# Reading a Minibinder Interface on a DUF1854 Domain

## The target and the starting design

Ala20 is the residue to find first on this target. It sits in a loop of small residues, Val18 to Ile22, where short side chains leave the backbone within a partner's reach. The target is a DUF1854 domain-containing protein, and the sequence here may be one domain of it. Around the loop lie strand residues (Arg53, Arg54, Ile65, Gly66, Phe68, Ile77), an aromatic patch (Phe56, Tyr64) and two acids, Glu74 and Glu79.

No laboratory measurement stands behind this account; the structures and the effects on binding are all computational predictions.

Target sequence: MNDKNSLVGDEEILGLDVGAAILQAAQMQIRRTDQDLLAVRIDSQEFDDVSVRRAFPLEAADRYIGFFDSDGNELGILEDPEGLEADSRAALDQQLALTYFLPKITDVTHIGEEFGVVHADVETTSGARQIEIRGIRSSIRVLSRNRALVEDAEGNRYELSDFRLLSKLTREILGL

The starting binder is a 68-residue minibinder whose contacts come mostly from three helices.

Starting design: MEKVSDEKIKEYYKAYKAGKLKTFFELIKSPEVFKAFLELIKQFKKAGKKPTPEEFVEAYKEYVKENQ

The two are predicted to dock like this:
């Protein structure tokens, strides 16, 4: 049998392959709808309610973007948004920002600890909040010398943009 | 580059083959490993080959060695 017959006989190579498509930015057009949904055109096929996901939201936020249809089926992976048209890049960036909103704690106005649970009154870029932190070691991830990620008991996440600015007591209670 | 066991690489490849991108995103924690994995996938697709998990692991290890 020649190569032509082999290729026809291997349906996994010719059909939907084993895994997600690797998308080409040059073949994509992306816009946001009036309802804050993402509409994506890939080549000639259009999808109206596309969700997006970063593979590495903290480590490599600008790379490896997954695209999913309204039913959650995988449309593919965009390795690098460089190469998208400017309007498409702006739409994608806006949708990612909406999806991965991360309020920053700008001040801790009160903090206390009882039986391993920290209660704090914080000011954030999204407003003042009262938060509980259960299990400091599992809920606070140091990102650098002065930055940390905080997860509260409800699962909400916040950034400490510069924890060196916090009081000594607050840093001690948070283990920073 | 983060060192990843053969068993983990097999797990990743099986998840990728199943088309479970959401799960696949959660399994690989390292952007460097993710990049290497996708580059190797692209090489197999370009060659028209579909490796077994065992074959993929051996190719992955060789790819990492040649690119480090």
């Amino acid at each position: 049998m020649n190569d032509k017959n082999s290729l026809v006989g291997d349906e996994e190579i010719l059909g939907l392959d084993v895994g997600a498509a690797i998308l080409q930015a040059a073949q994509m057009q992306i816009r946001r709808t009036d309802q804050d949904l993402l509409a994506v055109r890939i080549d000639s096929q259009e999808f109206d309610d596309v969700s997006v996901r970063r593979a590495f939201p903290l480590e490599a936020a600008d790379r490896y973007i997954g695209f999913f249809d309204s039913d959650g089926n995988e449309l593919g992976i965009l390795e690098d948004p460089e190469g998208l048209e400017a309007d498409s890049r702006a739409a994608l960036d806006q949708q990612l920002a909406l999806t991965y909103f991360l309020p920053k704690i700008t001040d801790v106005t009160h903090i206390g600890e009882e039986f391993g649970v920290v209660h704090a009154d914080v000011e954030t870029t999204s407003g003042a909040r009262q938060i509980e932190i259960r299990g400091i070691r599992s809920s606070i991830r140091v990102l650098s010398r002065n930055r940390a990620l905080v997860e509260d008991a409800e699962g909400n996440r916040y950034e400490l943009s510069d924890f060196r600015l916090l009081s000594k007591l607050t840093r001690e209670i948070l283990g920073l | 580059m983060e060192k990843v066991s053969d068993e983990k690489i097999k797990e990743y490849y099986k998840a990728y083959k199943a088309g479970k991108l959401k799960t696949f995103f959660e399994l690989i924690k390292s952007p460097e490993v993710f990049k290497a994995f996708l580059e190797l996938i692209k090489q197999f697709k370009k060659a028209g080959k579909k490796p077994t998990p065992e074959e993929f692991v051996e190719a992955y290890k060789e790819y990492v060695k040649e690119n480090q």

In its modelled complex, binder Tyr16 packed on target Val18 and Gly19, and its side chain hydrogen-bonded to the backbone of Ala20. Leu21 and Phe25 on helix 2 covered the strands. On helix 3, Pro31 and Phe34 met the aromatic patch, while Lys42 formed a salt bridge with target Glu79.

## The small-residue loop

The first mutant carried Tyr16→Val/Lys29→Leu/Lys50→Leu. It was less likely to bind than the parent, by the model. In the parent, Tyr16 held the Ala20 loop, Lys50 packed on target Val18, and Lys29 only grazed Phe56. The mutant gave no pose reliable enough to read new contacts from. Valine cannot make tyrosine's side-chain hydrogen bond, which may have contributed, but the three edits were not separated. The parent stayed as it was.

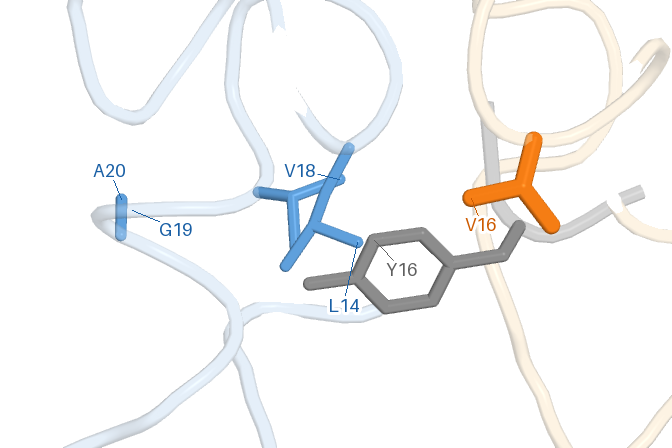
Tyr16→Val near target Leu14, Val18, Gly19 and Ala20, with the old side chain in gray, the new one in orange and the target's residues in blue. Each close-up shows one of several predicted models, with close polar atoms joined by dashes; some don't hold up in repeat predictions, and the text doesn't count them.

Next came Lys17→Met/Lys45→Arg, a mutant favored by the calculation. Lys17 had made only a slight contact with target Gly19; Met17 packed on Asp17 and Val18, and its backbone paired with that of Val18 and Gly19. Lys45 had been just as marginal beside Ala20, whereas the Arg45 side chain hydrogen-bonded to the backbone of Val18 and Ala20. Lys50 also gained a hydrogen bond to the backbone of target Asp17. Arginine's broad polar group probably suits exposed backbone, though the pair shares the credit. Both edits were carried forward.

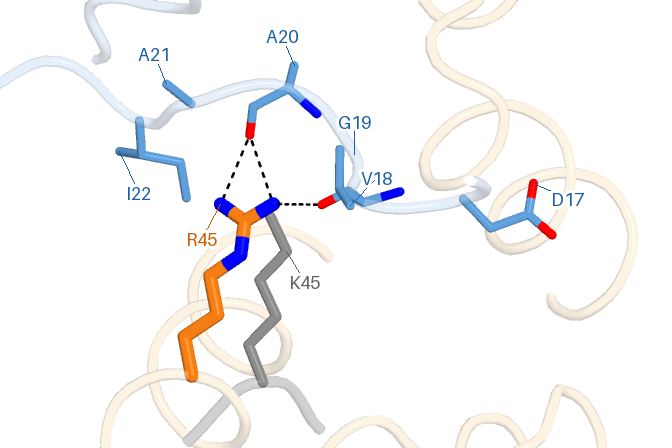
Lys45→Arg beside target residues Asp17 to Ile22.

The same positions changed again in Met17→Gln/Arg45→His. This mutant was disfavored by the calculation. Gln17 only skimmed target Val18 and Gly19, without the packing or backbone pairing of Met17. His45 kept no lasting contact with the target, and the Lys50 bond to Asp17 disappeared. The shorter histidine may simply have reached less far than arginine, but the edits came as a pair. Met17 and Arg45 remained in the parent.

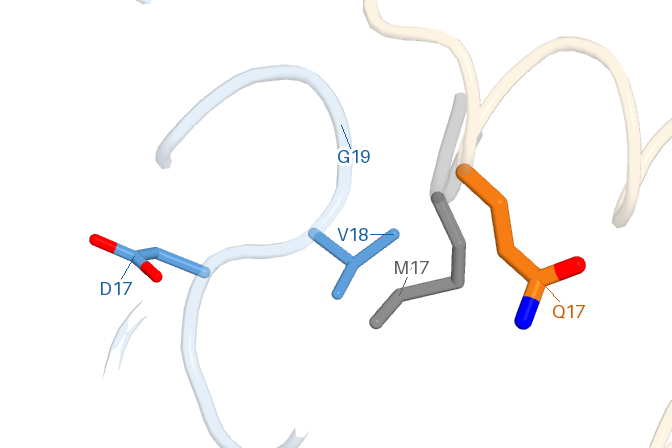
Met17→Gln beside target Asp17, Val18 and Gly19.

## Helix 2 and the loop after it

Phe25→Ile/Lys42→Ser produced a mutant much less likely to bind, by the model. Phe25 had packed on target Arg53, Arg54, Ala55, Gly66 and Ile77, and Lys42 had packed on Ile22 while pairing with Glu79. No trustworthy placement emerged for the mutant. Isoleucine is smaller than phenylalanine, and serine has no charge to offer Glu79; either loss could plausibly hurt, and the pair cannot say which did. The parent was unchanged.

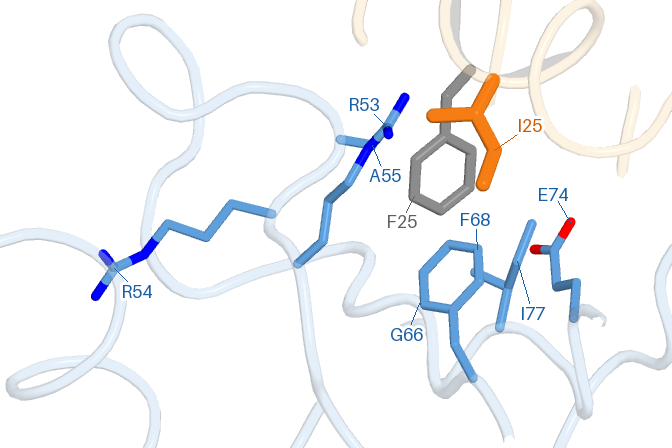
Phe25→Ile among target Arg53, Arg54, Ala55, Gly66, Phe68, Glu74 and Ile77.

Lys29→Tyr, in the loop between helices 2 and 3, was a single edit, and the mutant was less likely to bind, by the model. Tyr29 touched target Phe56 as lightly as Lys29 had. The differences lay elsewhere: the backbone of Lys20 gained a hydrogen bond to Glu74, while Met17 lost its pairing with Val18 and Gly19, and Arg45 its bond to the Val18 backbone. Those losses fit the result, but how the edit would cause them is unclear. Lys29 stayed.

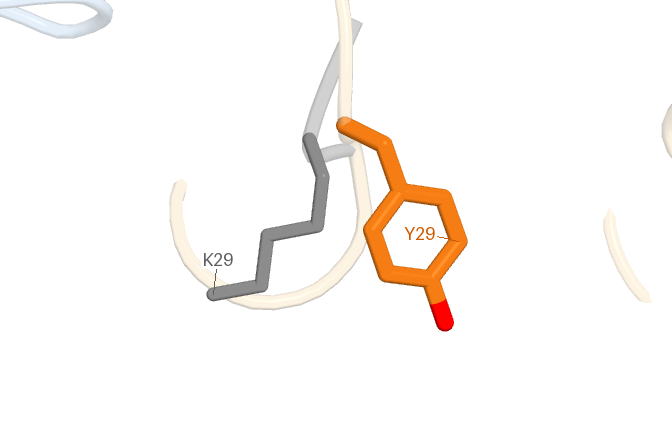
Lys29→Tyr, with the old binder laid onto the new pose and no target residue close enough to be drawn.

At the center of helix 2, the edit was Leu21→Ile. The calculation favored this mutant. Ile21 kept its packing on target Ala20, Phe68, Glu74 and Ile77 and added Gly76, although the backbone hydrogen bond to Glu74 was no longer seen. Tyr16 gained backbone pairing with Ala20, Met17 packed on Gly19 but lost its pairing with Val18, and Phe24 reached Ile77. A branched side chain of similar size may fit this shallow surface slightly better. Ile21 joined the parent.

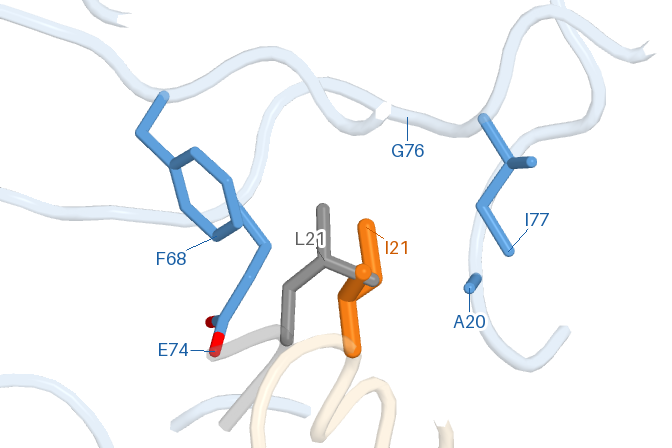
Leu21→Ile over target Ala20, Phe68, Glu74, Gly76 and Ile77.

## The aromatic patch

A mutant with Ala18→Ile/Glu26→Ile/Phe34→Leu followed. By the model, it was far less likely to bind. Ala18 had no lasting contact to lose, and Glu26 made only a light one with target Arg53. Phe34 was the well-packed member, lying against Ala55, Phe56 and Tyr64. The mutant's pose was too uncertain to interpret. Losing the ring beside two aromatic residues may have mattered, but nothing here isolates it. None of the edits was kept.

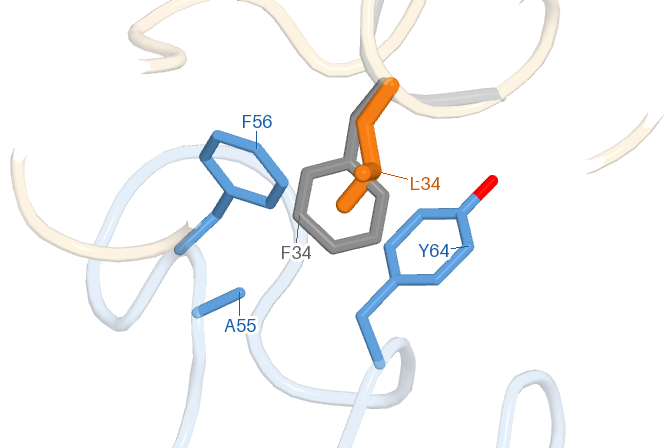
Phe34→Leu, with the mutant laid onto the earlier pose, near target Ala55, Phe56 and Tyr64.

Lys35→His, also on helix 3, gave a mutant that was disfavored by the calculation. That is awkward to explain, because the contacts looked no poorer: His35 hydrogen-bonded to target Tyr64, which Lys35 had merely brushed, and Glu26 formed a salt bridge with Arg53. Only the packing of Lys22 on Arg53 was lost. The contacts do not account for the outcome, and Lys35 was retained.

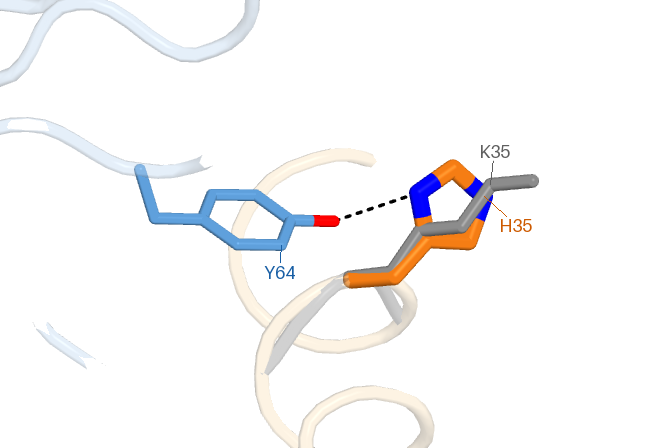
Lys35→His beside target Tyr64, with the old binder laid onto the new pose.

## From Ala20 across to Phe56

Tyr16→Ile/Phe34→Leu/Arg45→Phe altered both ends of the interface. The mutant was strongly disfavored by the calculation. In the parent, Tyr16 packed on target Gly19 and Ala20 and bonded to Ala20 through both backbone and side chain; Arg45 bonded to the backbone of Val18 and Ala20; Phe34 covered the aromatic patch. No dependable pose replaced these. Two polar side chains had become hydrophobic beside exposed backbone, a plausible cost, but a shared one. The parent stood.

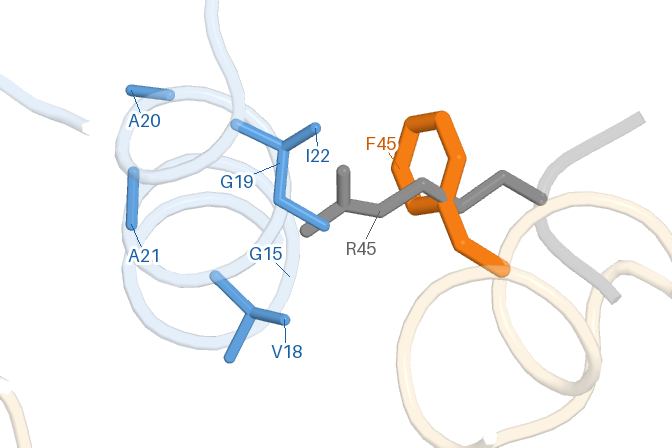
Arg45→Phe near target Gly15 and the loop from Val18 to Ile22.

One of those edits, Tyr16→Ile, was then made alone. The mutant was again far less likely to bind, by the model, so in this parent that edit was enough for a large predicted loss. Its pose was not dependable either. Isoleucine has no hydroxyl with which to bond to the Ala20 backbone, a likely part of the reason. Tyr16 was kept.

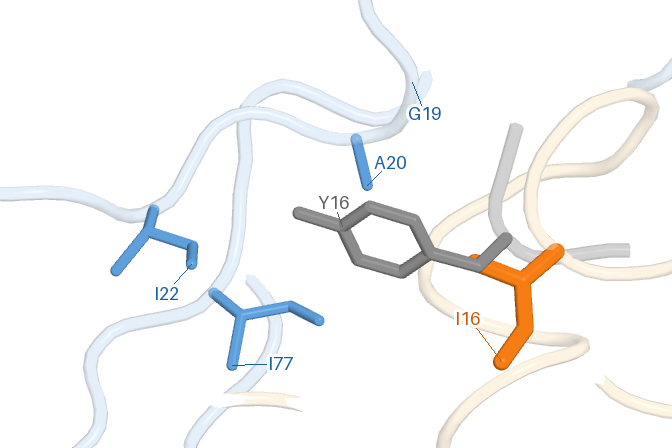
Tyr16→Ile, with the mutant laid onto the earlier pose, near target Gly19, Ala20, Ile22 and Ile77.

On helix 2, Phe24→Ile yielded a mutant more likely to bind, by the model. Phe24 had packed on target Ile77, and Ile24 made no lasting contact at all. The interface therefore does not explain the gain; an effect within the binder is possible but was not shown. Ile24 became part of the parent.

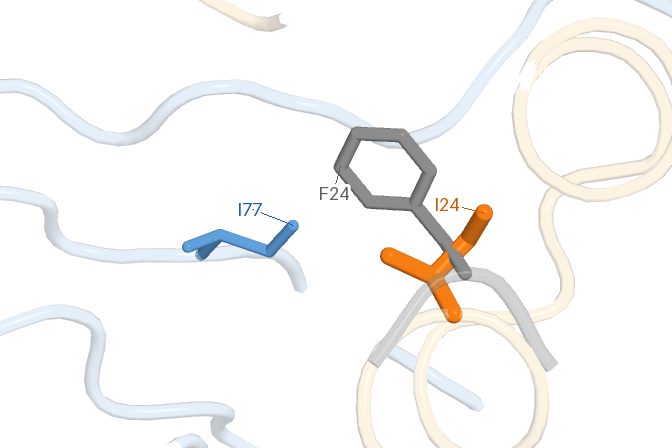
Phe24→Ile near target Ile77.

Phe34→Met tested the aromatic patch by itself. The calculation disfavored the mutant by a wide margin. Phe34 had packed on Ala55, Phe56 and Tyr64; for Met34 no convincing placement was found. Methionine is hydrophobic but has no ring, which may have made it a poor substitute in this parent. Phe34 remained.

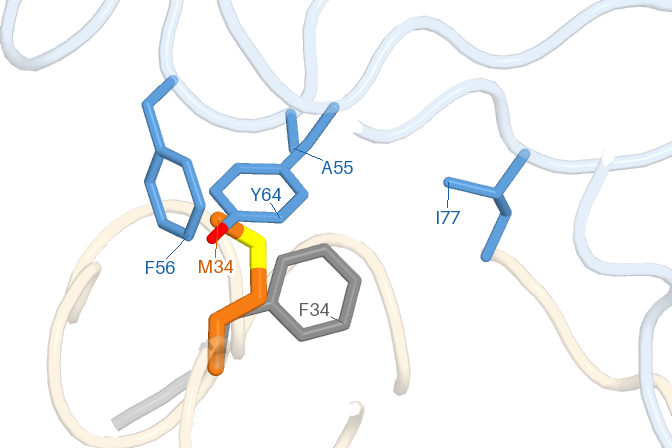
Phe34→Met, with the mutant laid onto the earlier pose, near target Ala55, Phe56, Tyr64 and Ile77.

## All three helices together

Tyr16→Phe/Met17→Phe/Phe25→Trp enlarged or trimmed aromatic groups on helices 1 and 2. This mutant was far less likely to bind, by the model. Phe16 still packed on Ala20 but lost its hydrogen bonds and its hold on Gly19. Phe17 kept Val18 and lost Gly19. Trp25 exchanged Arg54 for Phe68, and Phe34 shifted from Ala55 to Ile77. Removing the Tyr16 hydroxyl necessarily removes its side-chain bond, one probable cost among several. The parent was unchanged.

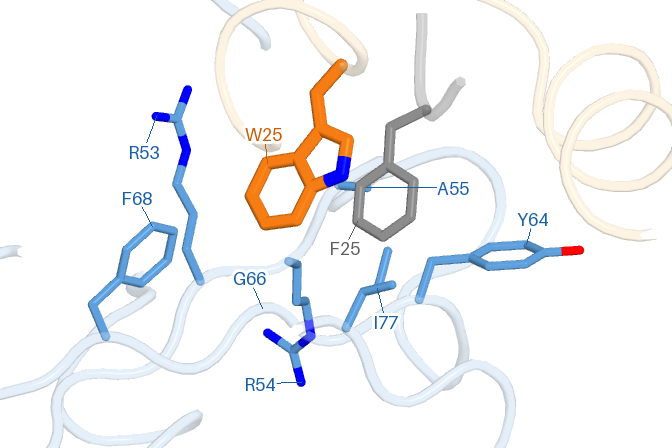
Phe25→Trp among target Arg53, Arg54, Ala55, Tyr64, Gly66, Phe68 and Ile77.

Gly19→Arg/Leu38→Ala/Arg45→Lys (Gly19 here is the binder's) gave a mutant strongly disfavored by the calculation. Arg19 did find contacts, packing on target Leu14, Gly19 and Ala20 and bonding to the Val18 backbone. Against that, Ala38 lost Leu38's packing on Tyr64 and Glu79, Lys45 lost the bonds of Arg45, and Met17 let go of target Gly19. Alanine is probably too small to fill leucine's place, though the edits cannot be ranked. None was adopted.

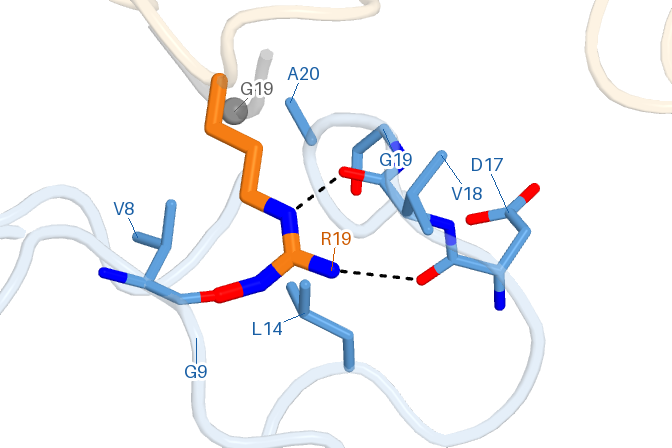
Binder Gly19→Arg near target Val8, Gly9, Leu14, Asp17, Val18, Gly19 and Ala20.

Tyr16→Ile returned, now in the parent carrying Ile24. Once more the mutant was far less likely to bind, by the model. This time the pose could be read: Ile16 kept its backbone pairing with Ala20 but lost the side-chain bond and the packing on Gly19 and Ala20. Met17 also left Gly19, and Phe34 left Ala55. The missing hydroxyl again offers a reasonable explanation in this setting. Tyr16 stayed.

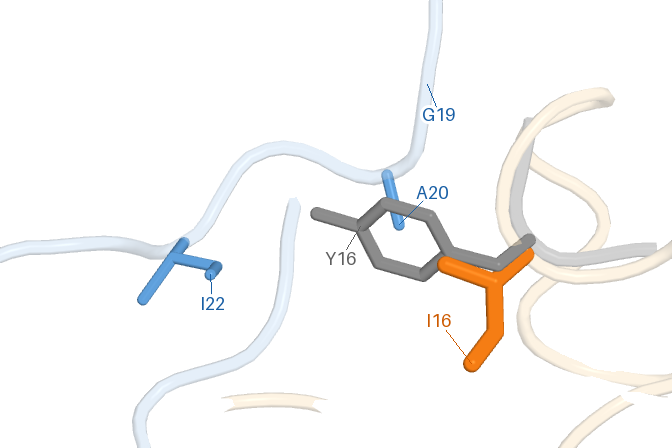
Tyr16→Ile near target Gly19, Ala20 and Ile22, in the parent carrying Ile24.

Lys35→His was also repeated in this parent. The mutant was about as likely to bind as the parent, by the model. His35 brushed Tyr64 just as Lys35 had, which agrees with so small an effect. Lys35 was kept.

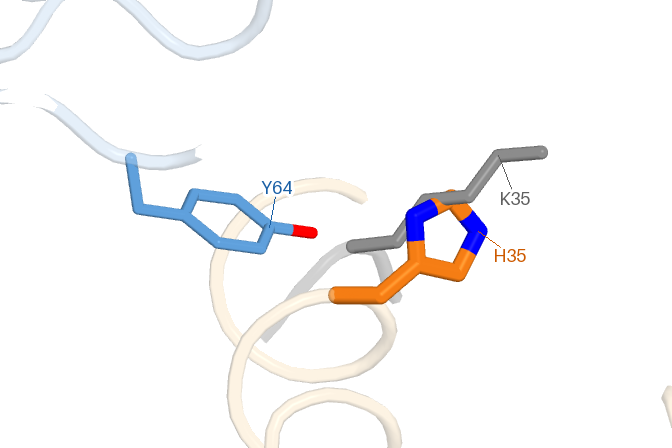
Lys35→His beside target Tyr64, in the parent carrying Ile24.

Tyr16→Ile/Ile24→Leu/Phe34→Met combined positions already met. The mutant was favored by the calculation. Ile16 retained only its backbone pairing with Ala20, Leu24 lightly touched Ile77, and Met34 packed on Phe56 and Tyr64 without Ala55. Phe25 added Ile65, while Met17 lost Gly19. Since Tyr16→Ile and Phe34→Met had each been strongly disfavored alone in this same parent, the gain must depend on Leu24 or on the combination; the contacts do not settle which. All three edits were carried forward.

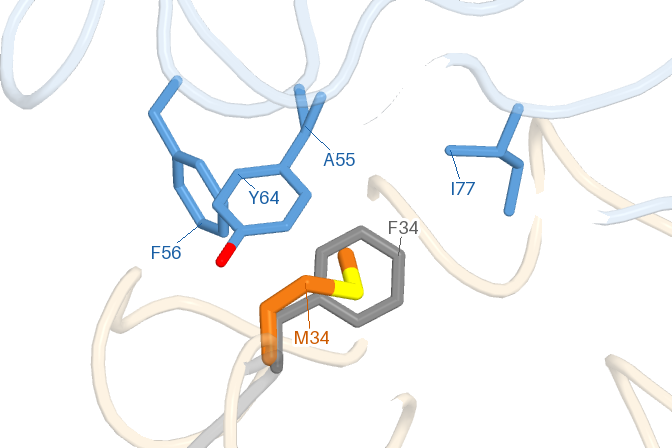
Phe34→Met near target Ala55, Phe56, Tyr64 and Ile77, in the mutant that also carried Tyr16→Ile and Ile24→Leu.

## The best design

That mutant was the overall best, and much more likely to bind than the starting design, by the model. It differs from the start by Tyr16→Ile, Lys17→Met, Leu21→Ile, Phe24→Leu, Phe34→Met and Lys45→Arg.

Best design: MEKVSDEKIKEYYKAIMAGKIKTLFELIKSPEVMKAFLELIKQFRKAGKKPTPEEFVEAYKEYVKENQ

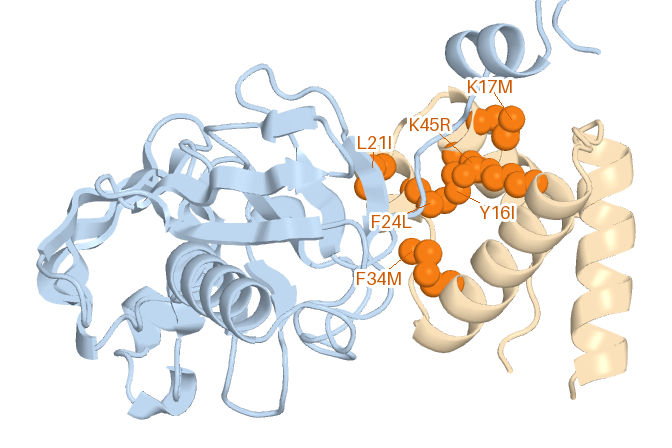
The whole complex, with the target in pale blue, the binder in pale orange and the side chains that differ from the start shown as orange spheres.

## What this target wants from a binder

The predictions favor a hydrophobic core on helix 2. Position 21 does well with a branched aliphatic residue, and isoleucine was favored over leucine in a direct test. Position 25 looks best left as phenylalanine, which spans Arg53 to Ile77; isoleucine and tryptophan both appeared in strongly disfavored mutants, though never alone. Position 24 needs little contact, and a smaller aliphatic residue was favored there over phenylalanine.

Near Ala20, the predictions favor arginine at 45 and methionine at 17, with the caution that they arrived together. Position 16 depends on its surroundings: tyrosine's side-chain bond seemed valuable until Leu24 and Met34 accompanied Ile16. Position 34 behaves similarly. It needs a sizeable hydrophobic group against Phe56 and Tyr64, but methionine was favored only in that combination.

On helix 3, Pro31 and Leu38 supply packing, and Lys42 supplies a positive charge for Glu79. Replacing Leu38 or Lys42 went with large predicted losses, always alongside other edits. Binder Glu39 sits near Glu79 with the same charge, so a neutral or basic residue there is a reasonable but untested idea.

What to avoid, on these predictions, is tyrosine at 29, short or weakly reaching side chains where Arg45 meets the loop, and any assumption that an edit judged in one parent will behave the same in another.